# Side-chain swaps in a nanobody against a Stutzerimonas protein

The starting design is a 126-residue nanobody that reaches a strand and the neighbouring helices of its target with all three CDR loops. That target is a beta-lactamase hydrolase domain-containing protein from Stutzerimonas nitrititolerans, possibly just one domain of it.

Target: MDIPIVRHDDAFATTGQLCLHDLDRVVAAGFRSILCNRPDGEGGAEQPGSEALSVRAEQLGLAFAYLPIPSVDVGEDEVRAFARVLELLPKPVLAFCRTGRRSSRLHERYLADFTSYAAPRVQESAC

Starting nanobody: QVQLVESGGGLVQAGGSLRLSCAASGNISSLVVMGWYRQTPGSQRELVATIPRYRGGEAGNTNYVDSVKGRFTISGDNAKNTVYLQMSSLKPEDTAVYYCNLENVGGGSGYSDDYWGQGTQVTVSS

Folding the sequences together gives this model.
């Protein structure tokens, strides 16, 4: 794989835009799911469509979900949707957008908002 | 924009078996949760079983209400956008209208849209 993968924990990693030919390497790296966070059409005609990626993922036995996130300024509803998607997908999950920053931000917000100790409002901030 | 068609209900003697089917069509997202709920007159609709559905990979973790564990099995057919509920060792208490449910997960403004079938009657005689 020509683009770097950032591993956040045992279950979740992020990367930049995946192309169809990258998906063989995603399997070889041990991921079970791909999460597409890049809105279709954002990069114009050069951007692989989420549907084409989904078909290729299916052929390779990878689970695929599409949850488009238009900016790094993620909202509560987007974080809630991400939490639901992450709960349902087989692990480990490789998420991507254009550069990986939006996918990483989603996960950062998820950890802050949905951890099991979802810290008491005061104690979490004190840490 | 999502349509669910249930089939397979009917009348059966206690101890018998039935298989329910639910076929989904329309604008189905890449990740959904499909399942079965049931309702008797005067009661709230009760979860029976759920199964996550996604393109590719193996089926996700199933969930069941305790009262049907070991007797009911939910399964899916990815090629047909269809889920099944195999019901065995049926009891009169299982008598209800069974509803198929589909939750579209993620995508657009409909991050969690629920769709319901019309229901199919299951009657278990003693």

Numbering is sequential along each chain, with no antibody scheme. Nanobody Leu31, Val33, Pro52 and Val105 gather around target Leu88, while nanobody Arg55 and Glu103 form salt bridges with target Glu51 and Arg84, respectively.

All structures and binding outcomes here are computed, not measured. Each mutant is made from the reference, the best nanobody so far, and compared with it.

## Mutant 1

Problem: In what direction, if any, would swapping arginine 55 to leucine move binding?

Solution: Neither way; predicted binding stays about level. This CDR2 residue loses its salt bridge with target Glu51 but keeps its backbone hydrogen bond to target Phe64. The charge pair seems to contribute little here.

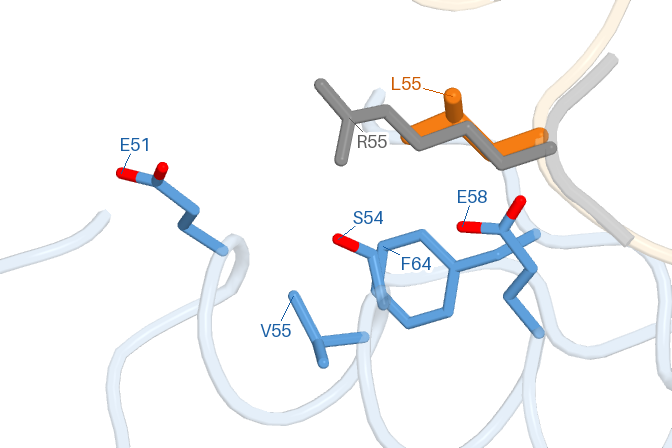
Arginine 55 to leucine near target Glu51 and Phe64, with the old side chain gray, the new one orange and target residues blue. Dashes in these pictures mark polar contacts in a single prediction; the text counts only contacts that most of the models share.

## Mutant 2

Problem: Is there any binding benefit from leucine 31 to alanine together with glutamate 103 to arginine?

Solution: None; the pair is a large predicted liability, and the mutant finds no reliable pose. In the reference, Leu31 of CDR1 nestles against target Ala65, Val85, Leu88 and Leu89, and Glu103 of CDR3 pairs with target Arg84. Lost hydrophobic bulk, charge repulsion or both could be responsible.

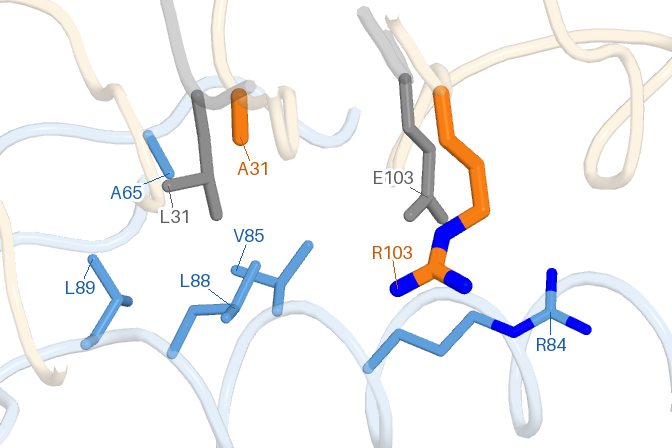
Leucine 31 to alanine and glutamate 103 to arginine, with target Ala65, Arg84, Val85, Leu88 and Leu89.

## Mutant 3

Problem: Predict the effect of glycine 57 to leucine on complex formation.

Solution: Complex formation is predicted to be favoured, and this becomes the reference. The CDR2 glycine offers only a backbone hydrogen bond to target Gly61, whereas leucine lies across target Gly61, Leu62 and Ala63, probably burying more surface. Meanwhile, nanobody Ser30 moves its hydrogen bond from the backbone of target Tyr66 to that of Phe64.

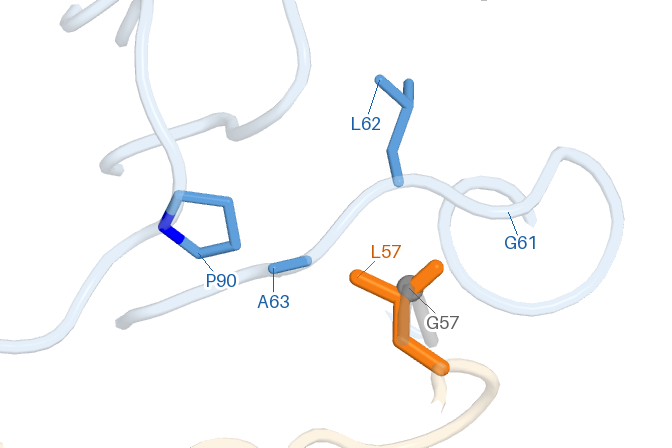
Glycine 57 to leucine beside target Gly61, Leu62 and Ala63.

## Mutant 4

Problem: Would one expect the glycine 107 to leucine mutant to bind less well than the reference?

Solution: Yes, weaker binding is expected. This CDR3 position trades a backbone hydrogen bond with target Tyr66 for contact with target Leu67, Glu78 and Ala81. Elsewhere, nanobody Ser30 slips off target Phe64 and nanobody Leu31 shifts from target Leu89 to Val85, suggesting that the added bulk disturbs the fit.

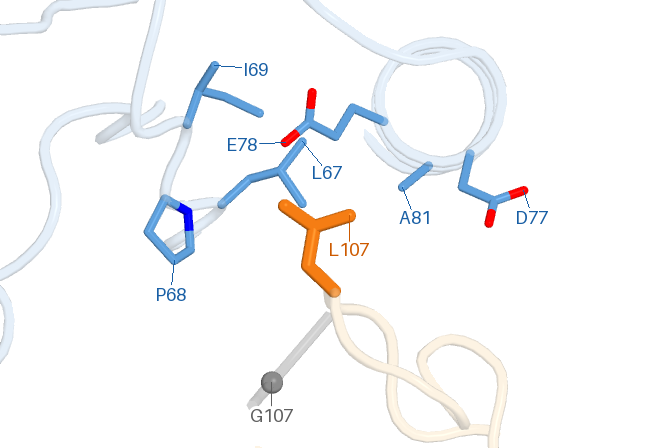
Glycine 107 to leucine near target Leu67, Glu78 and Ala81, with the old binder overlaid on the new pose.

## Mutant 5

Problem: Which way, if at all, would tyrosine 111 to arginine shift binding?

Solution: Sharply downward in the prediction, with no dependable pose. The CDR3 tyrosine rests on target Asp77, Glu78 and Ala81. Although those acids might seem to invite arginine, the patch apparently suits a flat ring better than a flexible, charged chain.

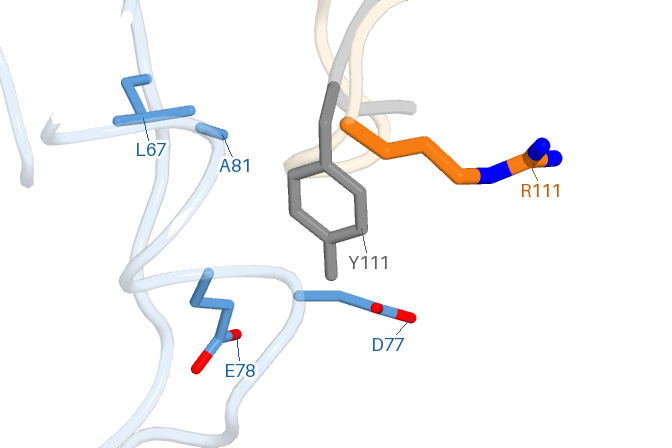
Tyrosine 111 to arginine, with target Leu67, Asp77, Glu78 and Ala81.

## Mutant 6

Problem: Does binding gain anything from leucine 57 to methionine?

Solution: No, predicted binding is far worse, and the placement becomes uncertain. Leucine's branched shape may suit target Gly61, Leu62 and Ala63 better. Since even glycine allows a pose here, however, lost contacts cannot explain so large a drop.

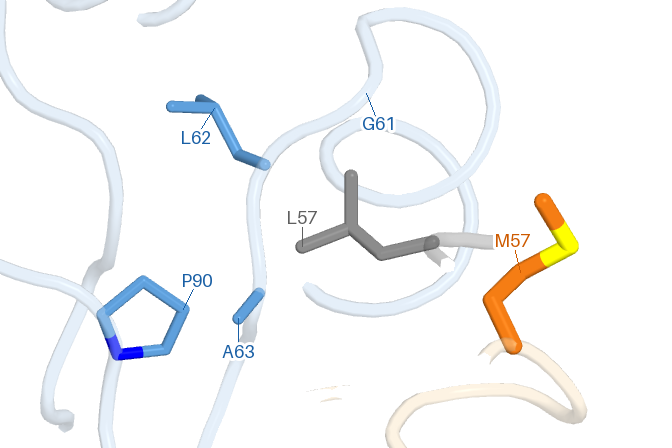
Leucine 57 to methionine near target Gly61, Leu62 and Ala63, with the mutant overlaid on the earlier pose.

## Mutant 7

Problem: Predict how proline 52 to isoleucine affects complex formation.

Solution: The complex is predicted to be favoured, so Ile52 joins Leu57 in the reference. Both the old and new CDR2 residues touch target Leu88, leaving the cause unclear. Isoleucine may fit that leucine more snugly, or removing proline may relax the backbone.

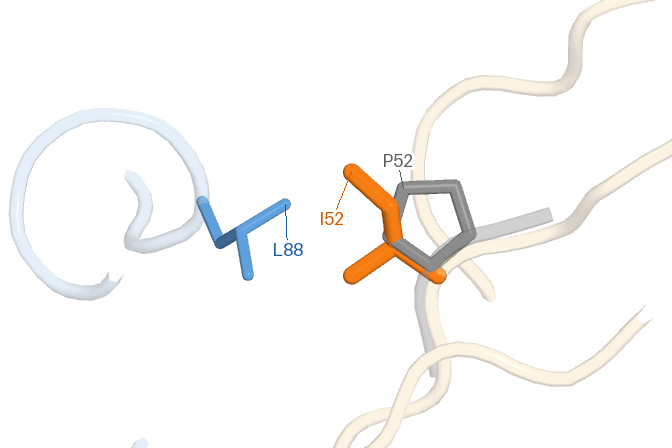
Proline 52 to isoleucine beside target Leu88.

## Mutant 8

Problem: Should one anticipate weaker binding from glycine 56 to aspartate?

Solution: Yes, weaker binding is anticipated. The CDR2 glycine only grazes target Glu58. Aspartate puts a negative charge close to that acid, making repulsion the likely cause.

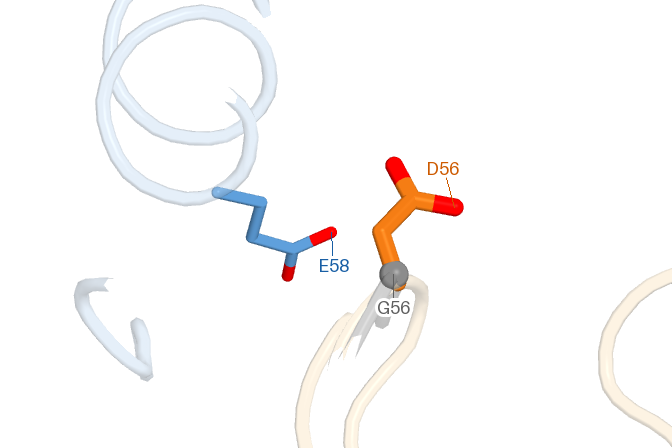
Glycine 56 to aspartate beside target Glu58.

## Mutant 9

Problem: In what direction, if any, would glycine 107 to serine move binding?

Solution: Predicted binding stays roughly put, and the reference stands. The backbone hydrogen bond to target Tyr66 disappears, while nanobody Tyr111 gains contact with target Leu67 and a hydrogen bond to target Glu78. These changes may offset each other, and a small side chain seems easier to accommodate here than leucine.

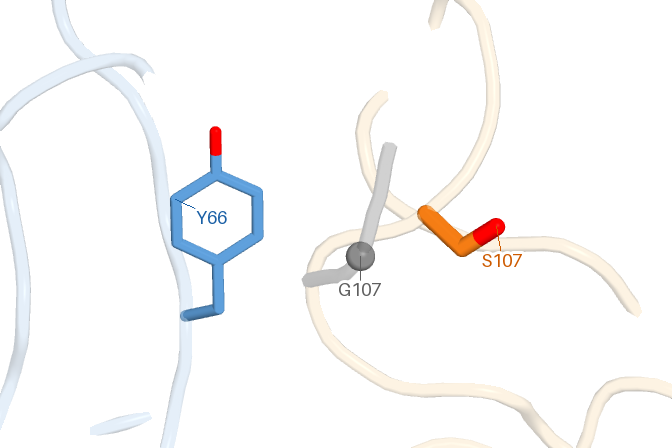
Glycine 107 to serine near target Tyr66.

## Mutant 10

Problem: Is there any benefit from combining valine 32 to tyrosine with valine 105 to isoleucine?

Solution: Yes, a predicted benefit, and both swaps enter the reference. Position 32 in CDR1 has no lasting target contact before or after. Position 105 in CDR3 keeps target Leu88 but leaves Val85. Elsewhere, nanobody Arg55 gains a salt bridge with target Glu58, and nanobody Tyr111 trades target Asp77 for Leu67. The loops may settle better, but neither swap can be credited alone.

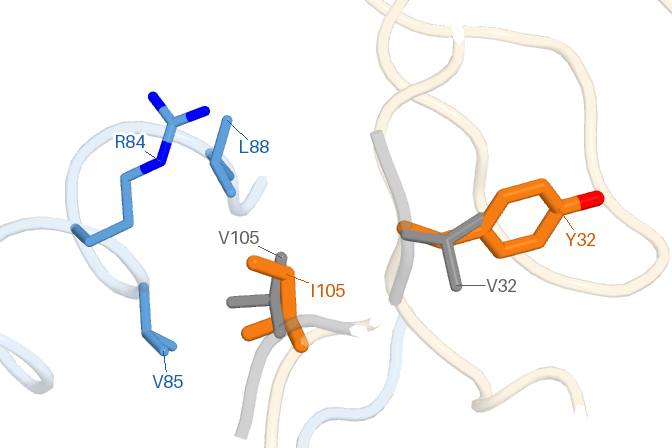
Valine 32 to tyrosine and valine 105 to isoleucine, with target Arg84, Val85 and Leu88.

## Mutant 11

Problem: Predict the effect of tyrosine 54 to glutamate on complex formation.

Solution: It is predicted to be strongly disfavoured. The CDR2 tyrosine lies against target Ala63 and Pro90 and hydrogen-bonds to the backbone of target Leu88. Glutamate keeps Ala63 but turns to the backbone of target Phe64, and nanobody Leu57 loses target Gly61 and Leu62. A charge probably substitutes poorly for a ring on this nonpolar surface.

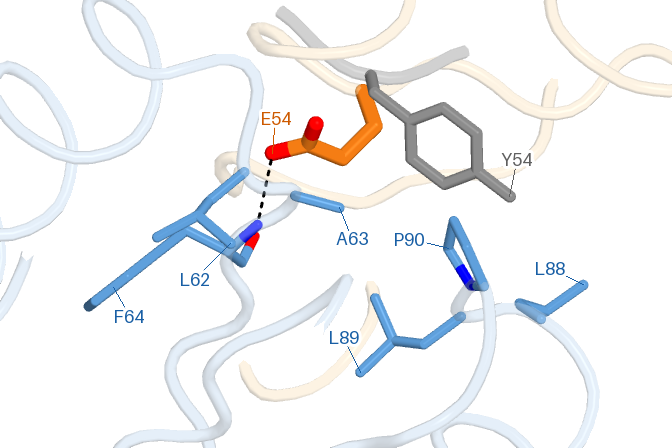
Tyrosine 54 to glutamate among target Ala63, Phe64, Leu88 and Pro90.

## Mutant 12

Problem: Would one expect glycine 106 to tyrosine to weaken binding?

Solution: Yes, it is expected to. Either residue merely brushes target Tyr66, while nanobody Tyr111 loses its packing and hydrogen bond with target Glu78. The ring may distort CDR3 without gaining a useful contact.

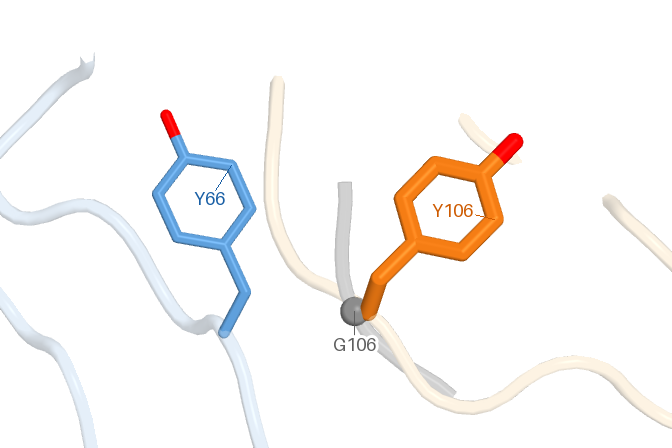
Glycine 106 to tyrosine near target Tyr66.

## Mutant 13

Problem: Which way, if at all, would leucine 57 to glycine plus glycine 107 to serine move binding?

Solution: Downward, by prediction. Position 57 gives up target Gly61, Leu62 and Ala63, and nanobody Arg55 loses its bridge to target Glu58. Position 107 has no stable contact either way. Given mutants 3 and 9, removing the leucine is the likelier cause.

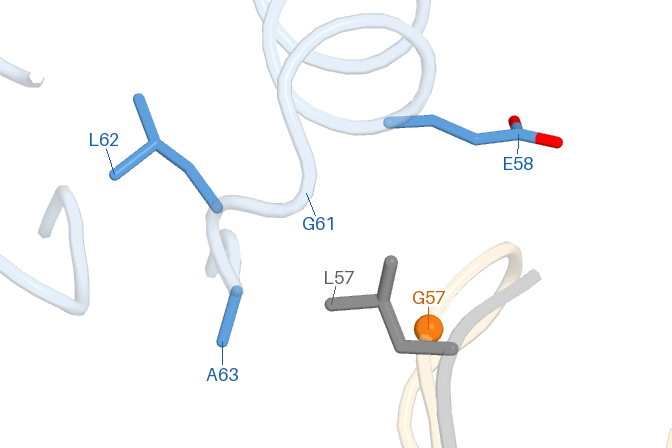
Leucine 57 to glycine, with target Glu58, Gly61, Leu62 and Ala63.

## Mutant 14

Problem: Does binding benefit from serine 30 to tryptophan with glutamate 103 to threonine?

Solution: No, the predicted penalty is large. The CDR1 tryptophan spreads over target Glu51, Ser54, Phe64 and Tyr66, hydrogen-bonding to Ser54 instead of the Phe64 backbone. Nanobody Arg55 loses its bonds to target Ser54 and Glu58, perhaps through crowding. Threonine also forfeits the salt bridge with target Arg84, so either swap could be responsible.

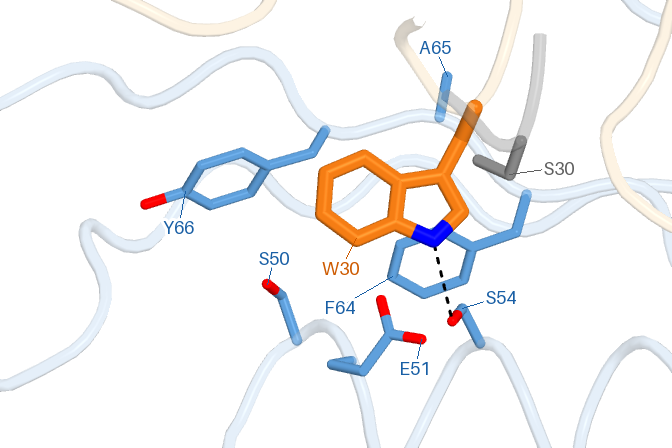
Serine 30 to tryptophan beside target Glu51, Ser54, Phe64 and Tyr66.

## Mutant 15

Problem: Predict how tyrosine 32 to alanine with isoleucine 52 to valine affects complex formation.

Solution: It is predicted to be disfavoured. Position 32 still has no firm target contact and valine still meets target Leu88, but nanobody Arg55 now touches target Glu58 without a salt bridge. Smaller side chains may support the loops less well, though their effects cannot be separated.

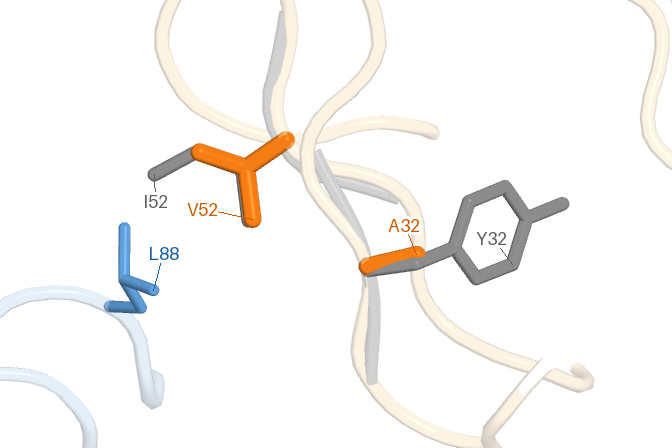
Tyrosine 32 to alanine and isoleucine 52 to valine, with target Leu88.

## Mutant 16

Problem: Would one anticipate poorer binding from leucine 31 to alanine alone?

Solution: Yes, far poorer binding is anticipated, with no credible pose. Alanine's methyl group presumably cannot fill the space leucine occupies among target Ala65, Leu88 and Leu89. This swap could therefore account for mutant 2 without any contribution from position 103.

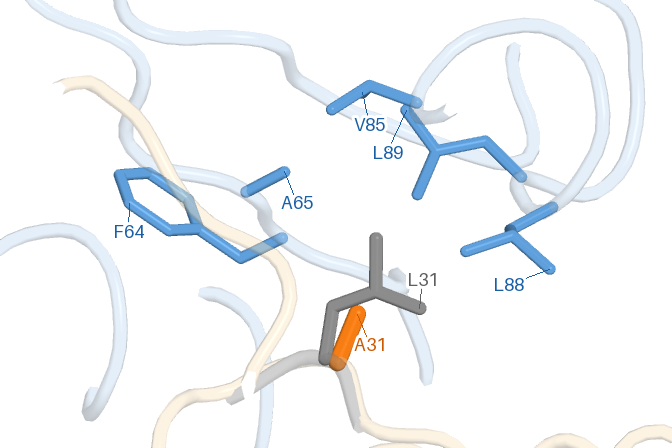
Leucine 31 to alanine near target Ala65, Leu88 and Leu89, with the mutant overlaid on the earlier pose.

## The final design and what the target favours

Mutant 10 is the best overall, carrying Tyr32, Ile52, Leu57 and Ile105. It has a confidently modelled interface and is predicted to bind far better than the starting design.

Final nanobody: QVQLVESGGGLVQAGGSLRLSCAASGNISSLYVMGWYRQTPGSQRELVATIIRYRGLEAGNTNYVDSVKGRFTISGDNAKNTVYLQMSSLKPEDTAVYYCNLENIGGGSGYSDDYWGQGTQVTVSS

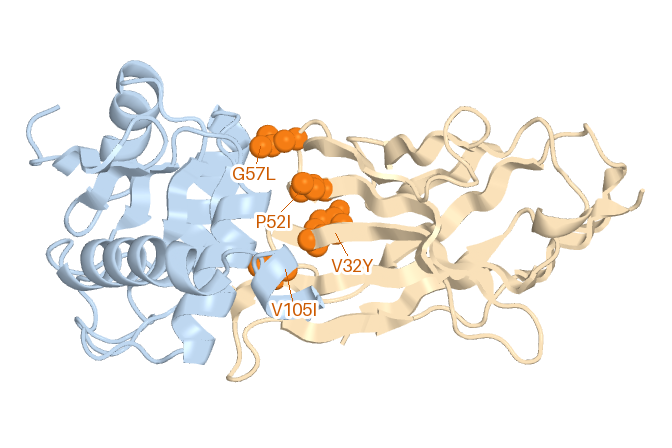
The final complex, with the target pale blue, the binder pale orange and side chains that differ from the start as orange spheres.

The predictions favour a hydrophobic cluster around target Leu88, formed by nanobody Leu31, Val33, Ile52 and Ile105, with the bulk of Leu31 especially important. They also favour nanobody Leu57 over target residues 61 to 63, Tyr54 against target Ala63 and Pro90, and Tyr111 against target Leu67, Glu78 and Ala81.

The case for salt bridges is less certain. Nanobody Arg55 is replaceable in the starting design, and Glu103 is never changed alone. Likewise, Tyr32 and Ile105 are supported only as a pair.

On the nanobody, the predictions argue against shrinking Leu31, replacing Tyr54 or Tyr111 with a charged residue, methionine or glycine at 57, an acid at 56 beside target Glu58, and bulky side chains at 106 or 107.